Sequence edits in a minibinder against a Flavobacterium UspA domain

The target was a UspA domain-containing protein from Flavobacterium, and the sequence used may represent a single domain of it. The site comprised its C-terminal strand, the adjoining strand surface, part of a helix and several surrounding loops.

Target sequence: MKIILATDGSPFSLAMIKEFASRPLPSNTTVKIISVYEGTNLMNLAPMGVLTEHYDNEEINSSKFADNAVAEALKIIRNKKPELSIVTSIIEGVAKTVIVEEAEKFDADLIVLGSHGYGMIDRFLLGSVSQSVALHANCSVEIVRNKTE

Starting sequence of the 92-residue minibinder: LSLLERRNLIAVEILKELLGDIEIIEEYDPDENIYYLIIKDPEGIVAEEQSEMIMRFKKEGIPAIVIYEDEVDENGNPYTLVIIILMEKENQ

Here is the predicted structure of the unmutated complex.
Amino acid sequence: MKIILATDGSPFSLAMIKEFASRPLPSNTTVKIISVYEGTNLMNLAPMGVLTEHYDNEEINSSKFADNAVAEALKIIRNKKPELSIVTSIIEGVAKTVIVEEAEKFDADLIVLGSHGYGMIDRFLLGSVSQSVALHANCSVEIVRNKTE
Amino acid sequence: LSLLERRNLIAVEILKELLGDIEIIEEYDPDENIYYLIIKDPEGIVAEEQSEMIMRFKKEGIPAIVIYEDEVDENGNPYTLVIIILMEKENQ
């Protein structure tokens, strides 16, 4: 089974990862843990001669945050499933687009996301990323909604 | 039967095979053309069977949206609410 796990390091993503780590999985399962970060658009800054050091620092901080999110997810899952096949990646782009593209490239059977909980009456209220992924993915999508925070 | 209606029937049969006697509440929204399969799962049986459920759905060509939500009943006892959504996707 091939699974995409998307994490942003939020309490919702961490709650999803902990629940996922406790499940039984088929023995031939591979999990790809991804985090998506936004880059700075250099074309908007280049005409002004804007400080490339400042621009680089913002992208480095976003990339480092994505690395930390993936590393934390990997640690949680590896602790429960030491022999699970896991690959990790951080990707620059728009989360809702990148997650669907990565699922296609990976030939994923399932995409797993964490989300804010909205209760039973509002079962259709999804975050922008979760809704876009659910509507556009060619595979099944799981959304773990938690009431953290 | 429409493709979506047939998928709903197949999905329900798969769930009955995997989950046994658990109650499945079936709802249909005619305005959005969406089927909902709703399960109150206090023992976490759906999560235990999820990999098999997803692979069975895939074998039948059924992509599903599965929502897991933490809830509490009227007595304050925790349970997982599972909402399985079947819809036609616009992936052109």

All structures were predictions, and the changes in binding were estimated from those structures by a computational model, with nothing measured experimentally.

In the starting complex, the binder's third strand paired with the target's C-terminal strand through backbone hydrogen bonds from Ala64, Val66 and Tyr68 to target Val141, Ile143 and Arg145. The binder's second helix lay against target Met1, Asp109, Leu110 and the loop around Arg23, while side chains from its sheet met the target loop spanning Gly119 to Phe124. Each variant was made from, and compared with, the best design at that point, termed the parent sequence.

(1) Editing Ile38 to Leu, in the binder's second strand, left predicted affinity about the same. The isoleucine had only grazed target Arg123, and the leucine made similarly light contact with target Phe124. Elsewhere, binder Glu69 lost its contacts with target Gly119, and binder Ile83 its packing against target Arg123, at no evident cost. The starting design remained the parent sequence.

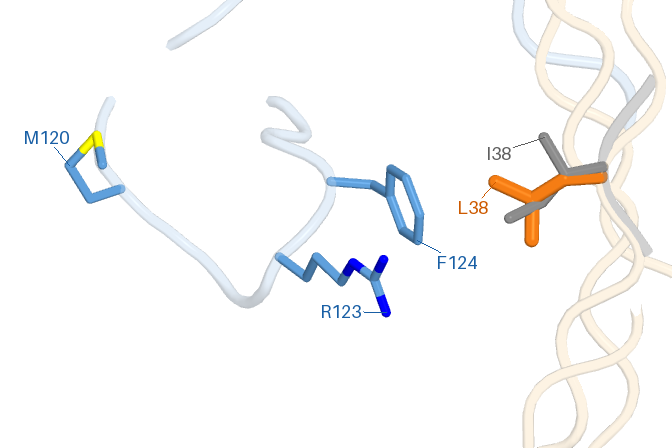
Binder Ile38 to Leu beside target Met120, Arg123 and Phe124, with the old side chain in gray, the new one in orange and target residues in blue. The close-ups each come from a single predicted structure, whose polar contacts are dashed; the description keeps to bonds found in a majority of the models.

(2) Tyr36 to Trp, also in the binder's second strand, produced no appreciable change in predicted affinity. The tyrosine had rested against target Phe124, and the larger indole kept that contact while also reaching target Arg123. This loop appeared to accommodate a bigger aromatic ring without rewarding it, and the edit was not kept.

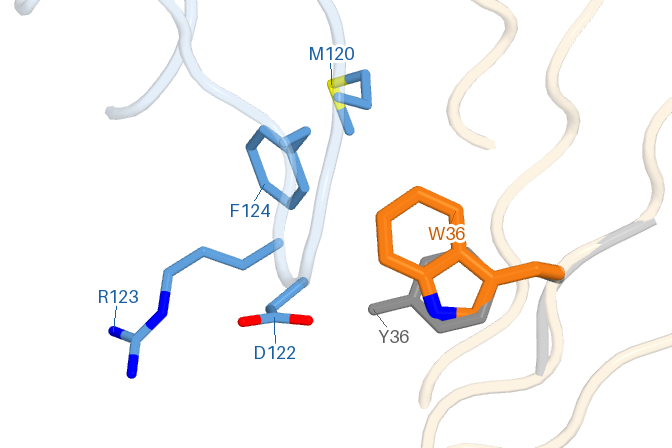
Binder Tyr36 to Trp, with target Met120, Asp122, Arg123 and Phe124.

(3) When Lys89, in the binder's C-terminal loop, was changed to Asp, predicted affinity decreased. The lysine had donated hydrogen bonds to the backbone of target Ala134 and Ala137, whereas the aspartate found no lasting partner. Hydrogen bonds from binder Asp70 to target Asn146 and from binder Asn91 to target Asn138 also disappeared. Backbone carbonyls at the end of a helix generally suit a positive group, so a short acidic side chain was probably a poor match here. Lys89 was retained.

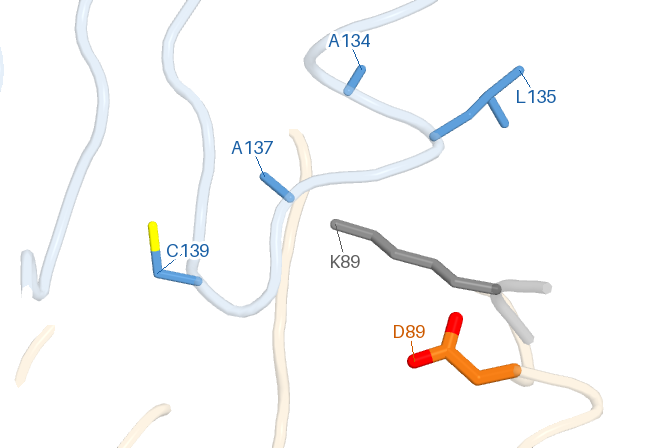
Binder Lys89 to Asp, near target Ala134, Leu135, Ala137 and Cys139.

(4) Ile85 to Leu, in the binder's fourth strand, was essentially neutral for predicted affinity. Neither side chain engaged the target consistently, and the two are alike in size and hydrophobicity. The hydrogen bond between binder Asn91 and target Asn138 was lost here too, which suggested that it contributed little. The parent sequence was unchanged.

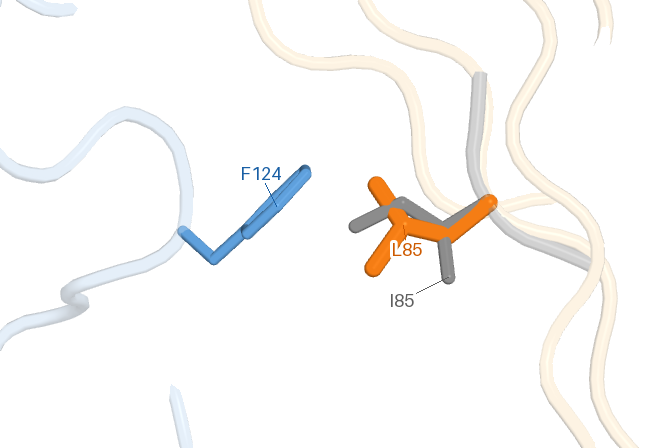
Binder Ile85 to Leu, shown with target Phe124.

(5) The edit Pro63 to Ala, in the loop leading into the binder's third strand, increased predicted affinity. Proline had only skimmed target Asn138, Cys139 and Ser140, but alanine settled against Cys139. Binder Ser51 gained packing with target Met1, binder Glu69 exchanged its contacts with target Gly119 for packing with target Lys147, and binder Ile83 ceased to rest on target Arg123. Removing the rigid ring may have let the entrance to the paired strand fit the target more closely. This variant became the parent sequence.

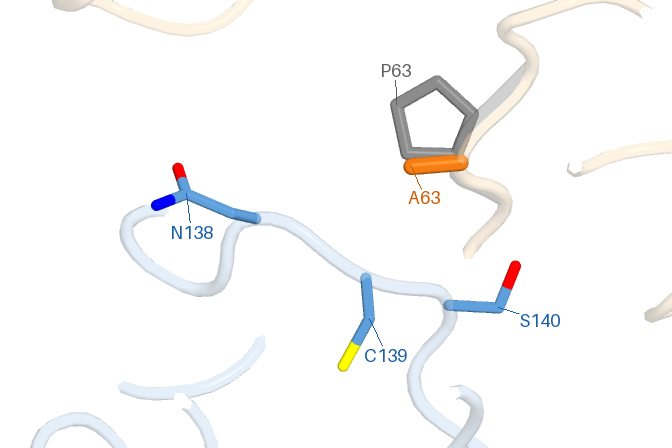
Binder Pro63 to Ala, beside target Asn138, Cys139 and Ser140.

(6) Ala63 to Leu, at the same binder position, decreased predicted affinity. Leucine lay against target Asn138 as well as Cys139, but binder Lys89 lost its hydrogen bonds to the backbone of target Ala134 and Ala137. The bulkier side chain may have crowded the region that the lysine approached, outweighing its own added contact. Ala63 was kept.

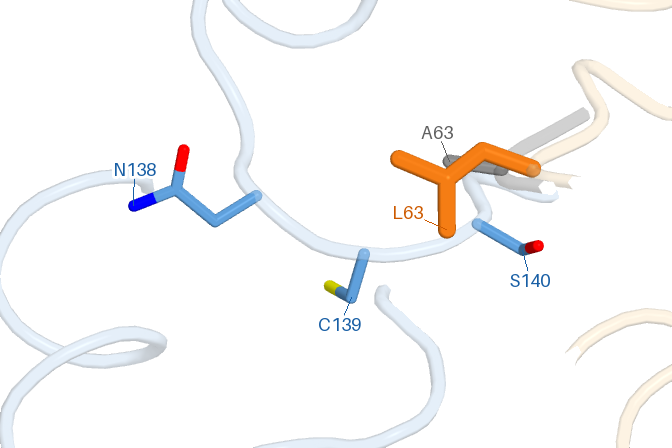
Binder Ala63 to Leu, beside target Asn138, Cys139 and Ser140.

(7) Combining Ile83 to Val in the binder's fourth strand with Lys89 to Glu in its C-terminal loop caused a large decrease in predicted affinity. Position 83 had no persistent target contact before or after. At position 89, glutamate gave up the lysine's hydrogen bonds to the backbone of target Ala134 and Ala137 and its packing against target Leu135. Binder Ala63 also lost its packing with target Cys139. The charge reversal was the likelier cause, given variant 3, although the two edits were not separated. Neither was carried forward.

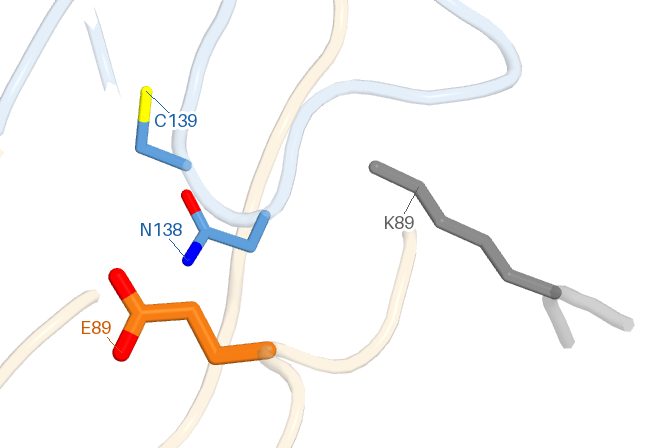
Binder Lys89 to Glu near target Asn138 and Cys139, with the old binder superimposed on the new pose.

(8) With Gln50 to Asp in the binder's second helix and Ile65 to Val in its third strand, predicted affinity increased. Glutamine had hydrogen-bonded to target Arg23 and Glu142; aspartate formed a salt bridge with Arg23, while sitting close to the like charge of Glu142. Valine preserved the isoleucine's contact with target Ala134. Binder Tyr68 gained packing against target Arg23, and binder Glu69 regained its hydrogen bond to target Gly119. Contacts from binder Ser51, Glu69 and Lys89 to target Met1, Lys147 and Ala137, respectively, were lost. The salt bridge plausibly outweighed the nearby repulsion, but this variant alone could not assign the gain. Both edits entered the parent sequence.

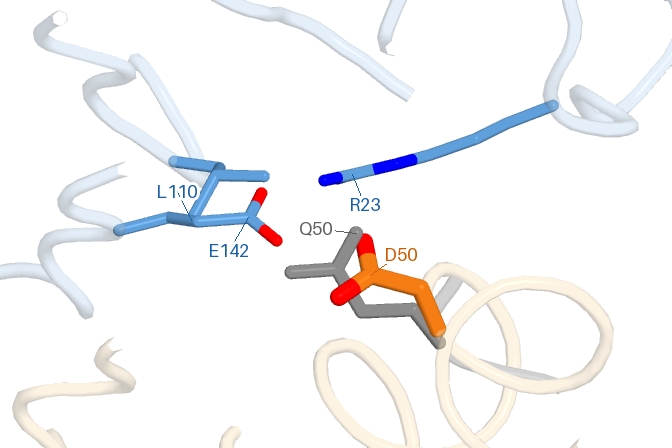
Binder Gln50 to Asp, with target Arg23, Leu110 and Glu142.

(9) Glu49 to Lys in the binder's second helix, together with Lys89 to Arg, left predicted affinity much as it was. Neither residue at position 49 held a contact with the target. Lys89 only brushed target Ala137 and Cys139 in this parent sequence, whereas arginine hydrogen-bonded to the backbone of both and of target Ala134. Binder Ile34 also met target Phe124. The added contacts brought no evident gain, although the result was consistent with either long, positive side chain serving at position 89. The edits were not adopted.

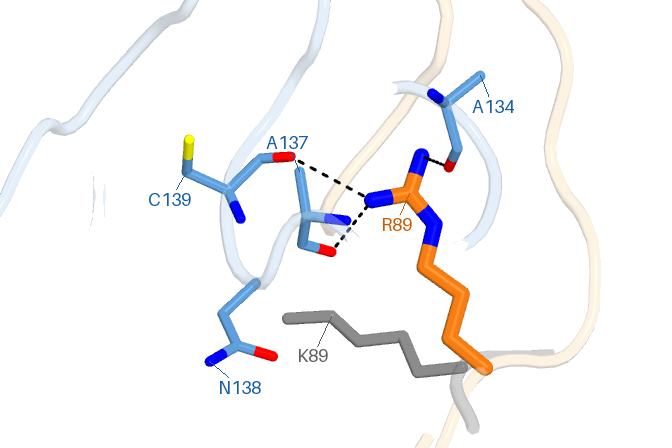
Binder Lys89 to Arg, near target Ala134, Ala137, Asn138 and Cys139.

(10) Reverting binder Val65 to Ile made no clear difference to predicted affinity. Both branched side chains lay against target Ala134, and new packing of binder Ser51 with target Met1 and binder Tyr68 with target Val144 gave no net benefit. Because this variant kept Asp50 while undoing its companion edit, it pointed to Gln50 to Asp as the main source of the gain in variant 8. The parent sequence kept Val65.

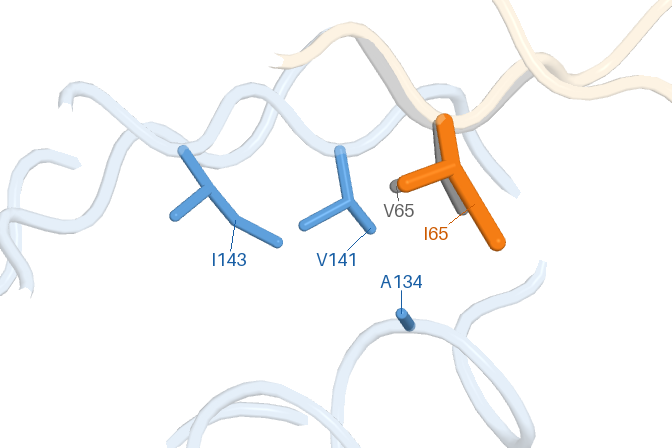
Binder Val65 to Ile, with target Ala134, Val141 and Ile143.

(11) Tyr36 to Phe and Tyr68 to Phe, in the binder's second and third strands, together decreased predicted affinity. Phe36 still rested on target Phe124. Phe68 kept the packing with target Arg23 and Glu142 and the backbone pairing with target Ile143 and Arg145, and it added contact with target Val144. Binder Ser51 also reached target Met1. These contacts did not explain the decrease. One or both hydroxyl groups may have suited the polar surroundings, and both tyrosines were retained.

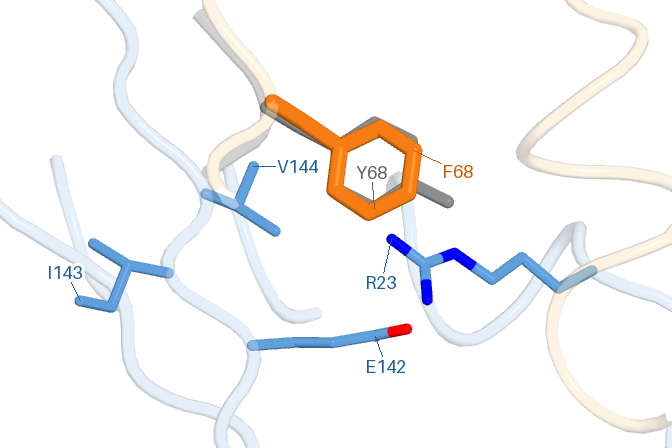
Binder Tyr68 to Phe, beside target Arg23, Glu142, Ile143 and Val144.

(12) After binder Asp50 was returned to Gln and Glu71, in the third strand, was changed to Gly, predicted affinity decreased. Glutamine replaced the salt bridge to target Arg23 with hydrogen bonds to Arg23 and Glu142. Glycine lost both the glutamate's packing against target Met120 and its salt bridge with target Lys147. Binder Lys58 and Tyr68 lost packing with target Asp109 and Arg23, respectively, and binder Glu69 lost its hydrogen bond to target Gly119, although binder Lys89 regained one to target Ala137. Removing Asp50 probably contributed, and glycine may also have loosened the strand. Neither edit was kept.

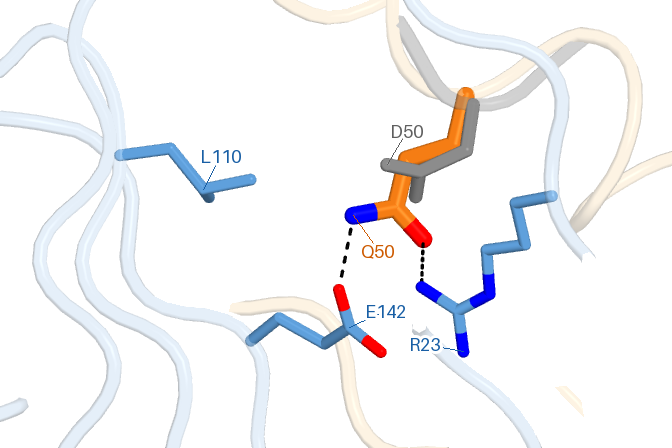
Binder Asp50 to Gln, with target Arg23, Leu110 and Glu142.

(13) Val65 to Ile and Ile83 to Thr, in the binder's third and fourth strands, had little joint effect on predicted affinity. Position 65 again kept its contact with target Ala134. Ile83 lay against target Phe124 in this parent sequence, and the smaller, polar threonine lost that contact. Binder Ser51, Tyr68 and Met87 gained packing with target Met1, Val144 and Leu135, respectively, while the hydrogen bond from binder Glu69 to target Gly119 was lost. Since Val65 to Ile had been neutral alone, the contact at position 83 appeared dispensable. The parent sequence was retained.

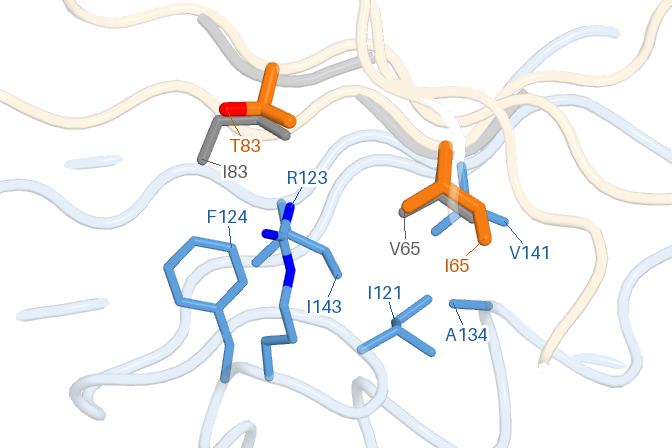
Binder Val65 to Ile and Ile83 to Thr, with target Ile121, Arg123, Phe124, Ala134, Val141 and Ile143.

(14) On changing Asp70 to Glu in the binder's third strand, predicted affinity held roughly level. Both acids made only glancing contact with target Arg145, Asn146 and Lys147, so the longer side chain found no firm partner. Binder Tyr68 gained packing with target Val144 and binder Lys89 a hydrogen bond to target Ala137, without evident benefit. The edit was set aside.

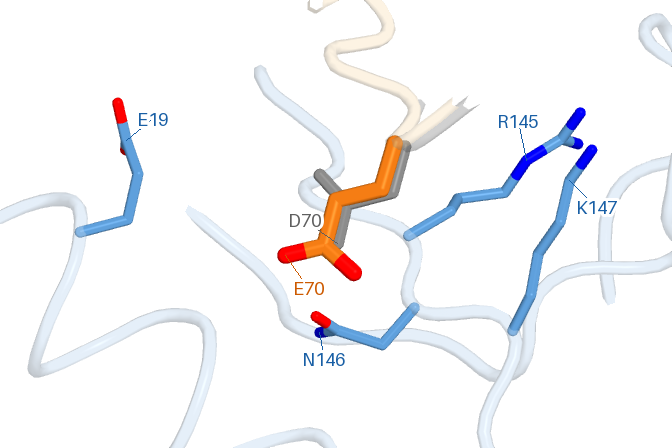
Binder Asp70 to Glu, shown with target Glu19, Arg145, Asn146 and Lys147.

(15) Truncating binder Lys89 to Ala decreased predicted affinity. The lysine's light contact with target Ala137 and Cys139 disappeared, as did the packing of binder Lys58 against target Asp109. These modest changes did not fully account for the result. Taken with the acidic and arginine variants, it suggested that a long, positive side chain was useful here even without persistent hydrogen bonds. Lys89 stayed in the parent sequence.

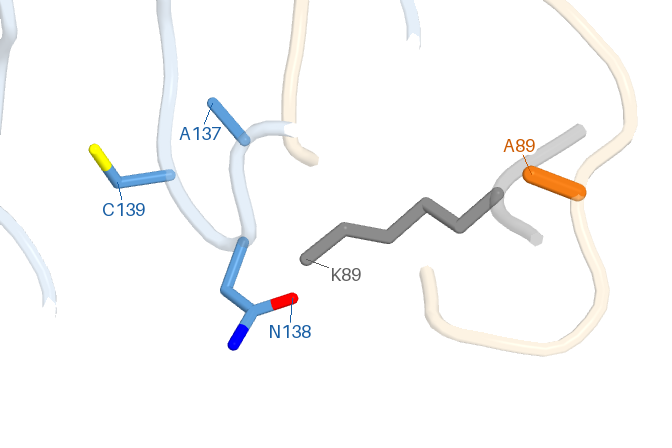
Binder Lys89 to Ala, near target Ala137, Asn138 and Cys139.

(16) Glu71 to Asp, in the binder's third strand, left predicted affinity essentially unchanged. The shorter acid lost the packing with target Met120 and the salt bridge with target Lys147. Binder Lys58 lost packing with target Asp109, while binder Tyr68 and Lys89 gained contacts with target Val144 and Ala137, respectively. The contacts of Glu71 thus seemed dispensable or readily offset, so variant 12 more probably reflected the loss of Asp50 or an effect of glycine itself. The edit was not carried forward.

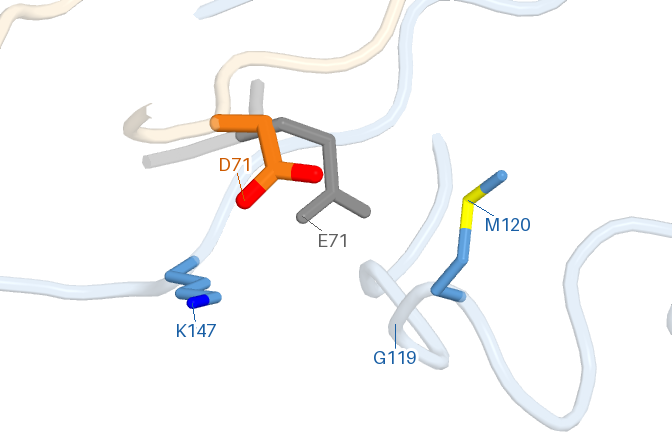
Binder Glu71 to Asp, with target Gly119, Met120 and Lys147.

(17) Ile54 to Ser, in the binder's second helix, decreased predicted affinity sharply. Isoleucine had nestled against target Met1, Leu110 and Ser140, whereas serine scarcely reached Met1 and Leu110. Binder Ala63 also lost its packing with target Cys139, although binder Tyr68 gained contact with target Val144. The small, polar side chain probably left a largely hydrophobic patch poorly covered. Ile54 was retained.

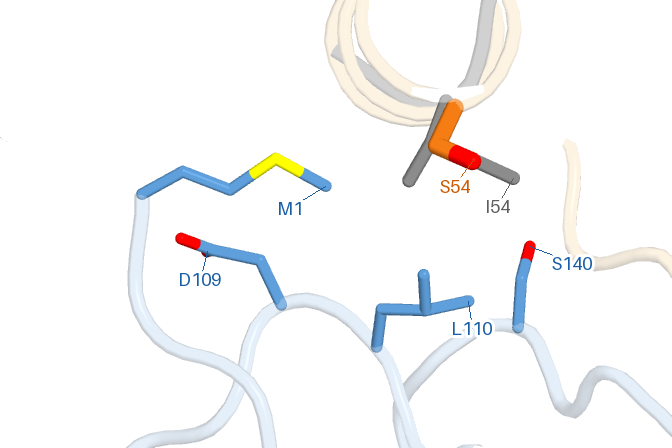
Binder Ile54 to Ser, beside target Met1, Asp109, Leu110 and Ser140.

The best design overall was variant 8, which carried Gln50 to Asp, Pro63 to Ala and Ile65 to Val. It showed a large increase in predicted affinity over the starting design, and its interface was predicted with confidence.

Final sequence: LSLLERRNLIAVEILKELLGDIEIIEEYDPDENIYYLIIKDPEGIVAEEDSEMIMRFKKEGIAAVVIYEDEVDENGNPYTLVIIILMEKENQ

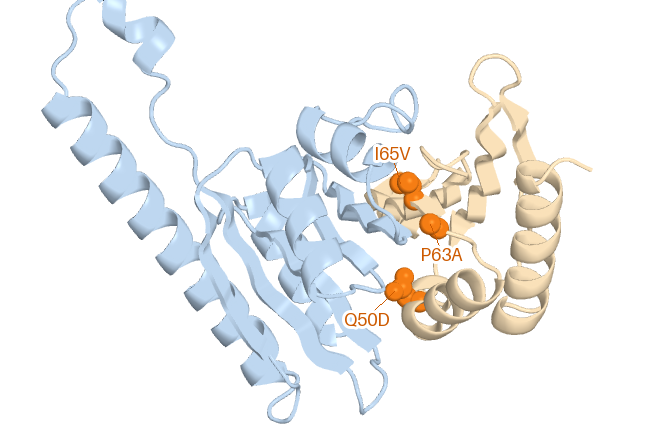
The whole final complex, with the target in pale blue, the binder in pale orange and the side chains that differ from the start as orange spheres.

The predictions favored a binder that paired its strand, through positions 64, 66 and 68, with target Val141 to Arg145, and covered target Met1 and Leu110 with a substantial hydrophobic side chain, Ile54. They also favored alanine over proline or leucine at binder position 63, a long, positive residue at 89 and, by inference, aspartate at 50 facing target Arg23. Tyrosines at binder positions 36 and 68 were preferred to a pair of phenylalanines, while either valine or isoleucine served at 65. Salt bridges from binder Glu27, Lys58 and Glu69 to target Arg123, Asp109 and Arg145 were present in the final complex, but those positions were never edited. The choices to avoid, by these predictions, were a small polar residue at 54, bulk at 63, an acid or alanine at 89, and possibly glycine at 71.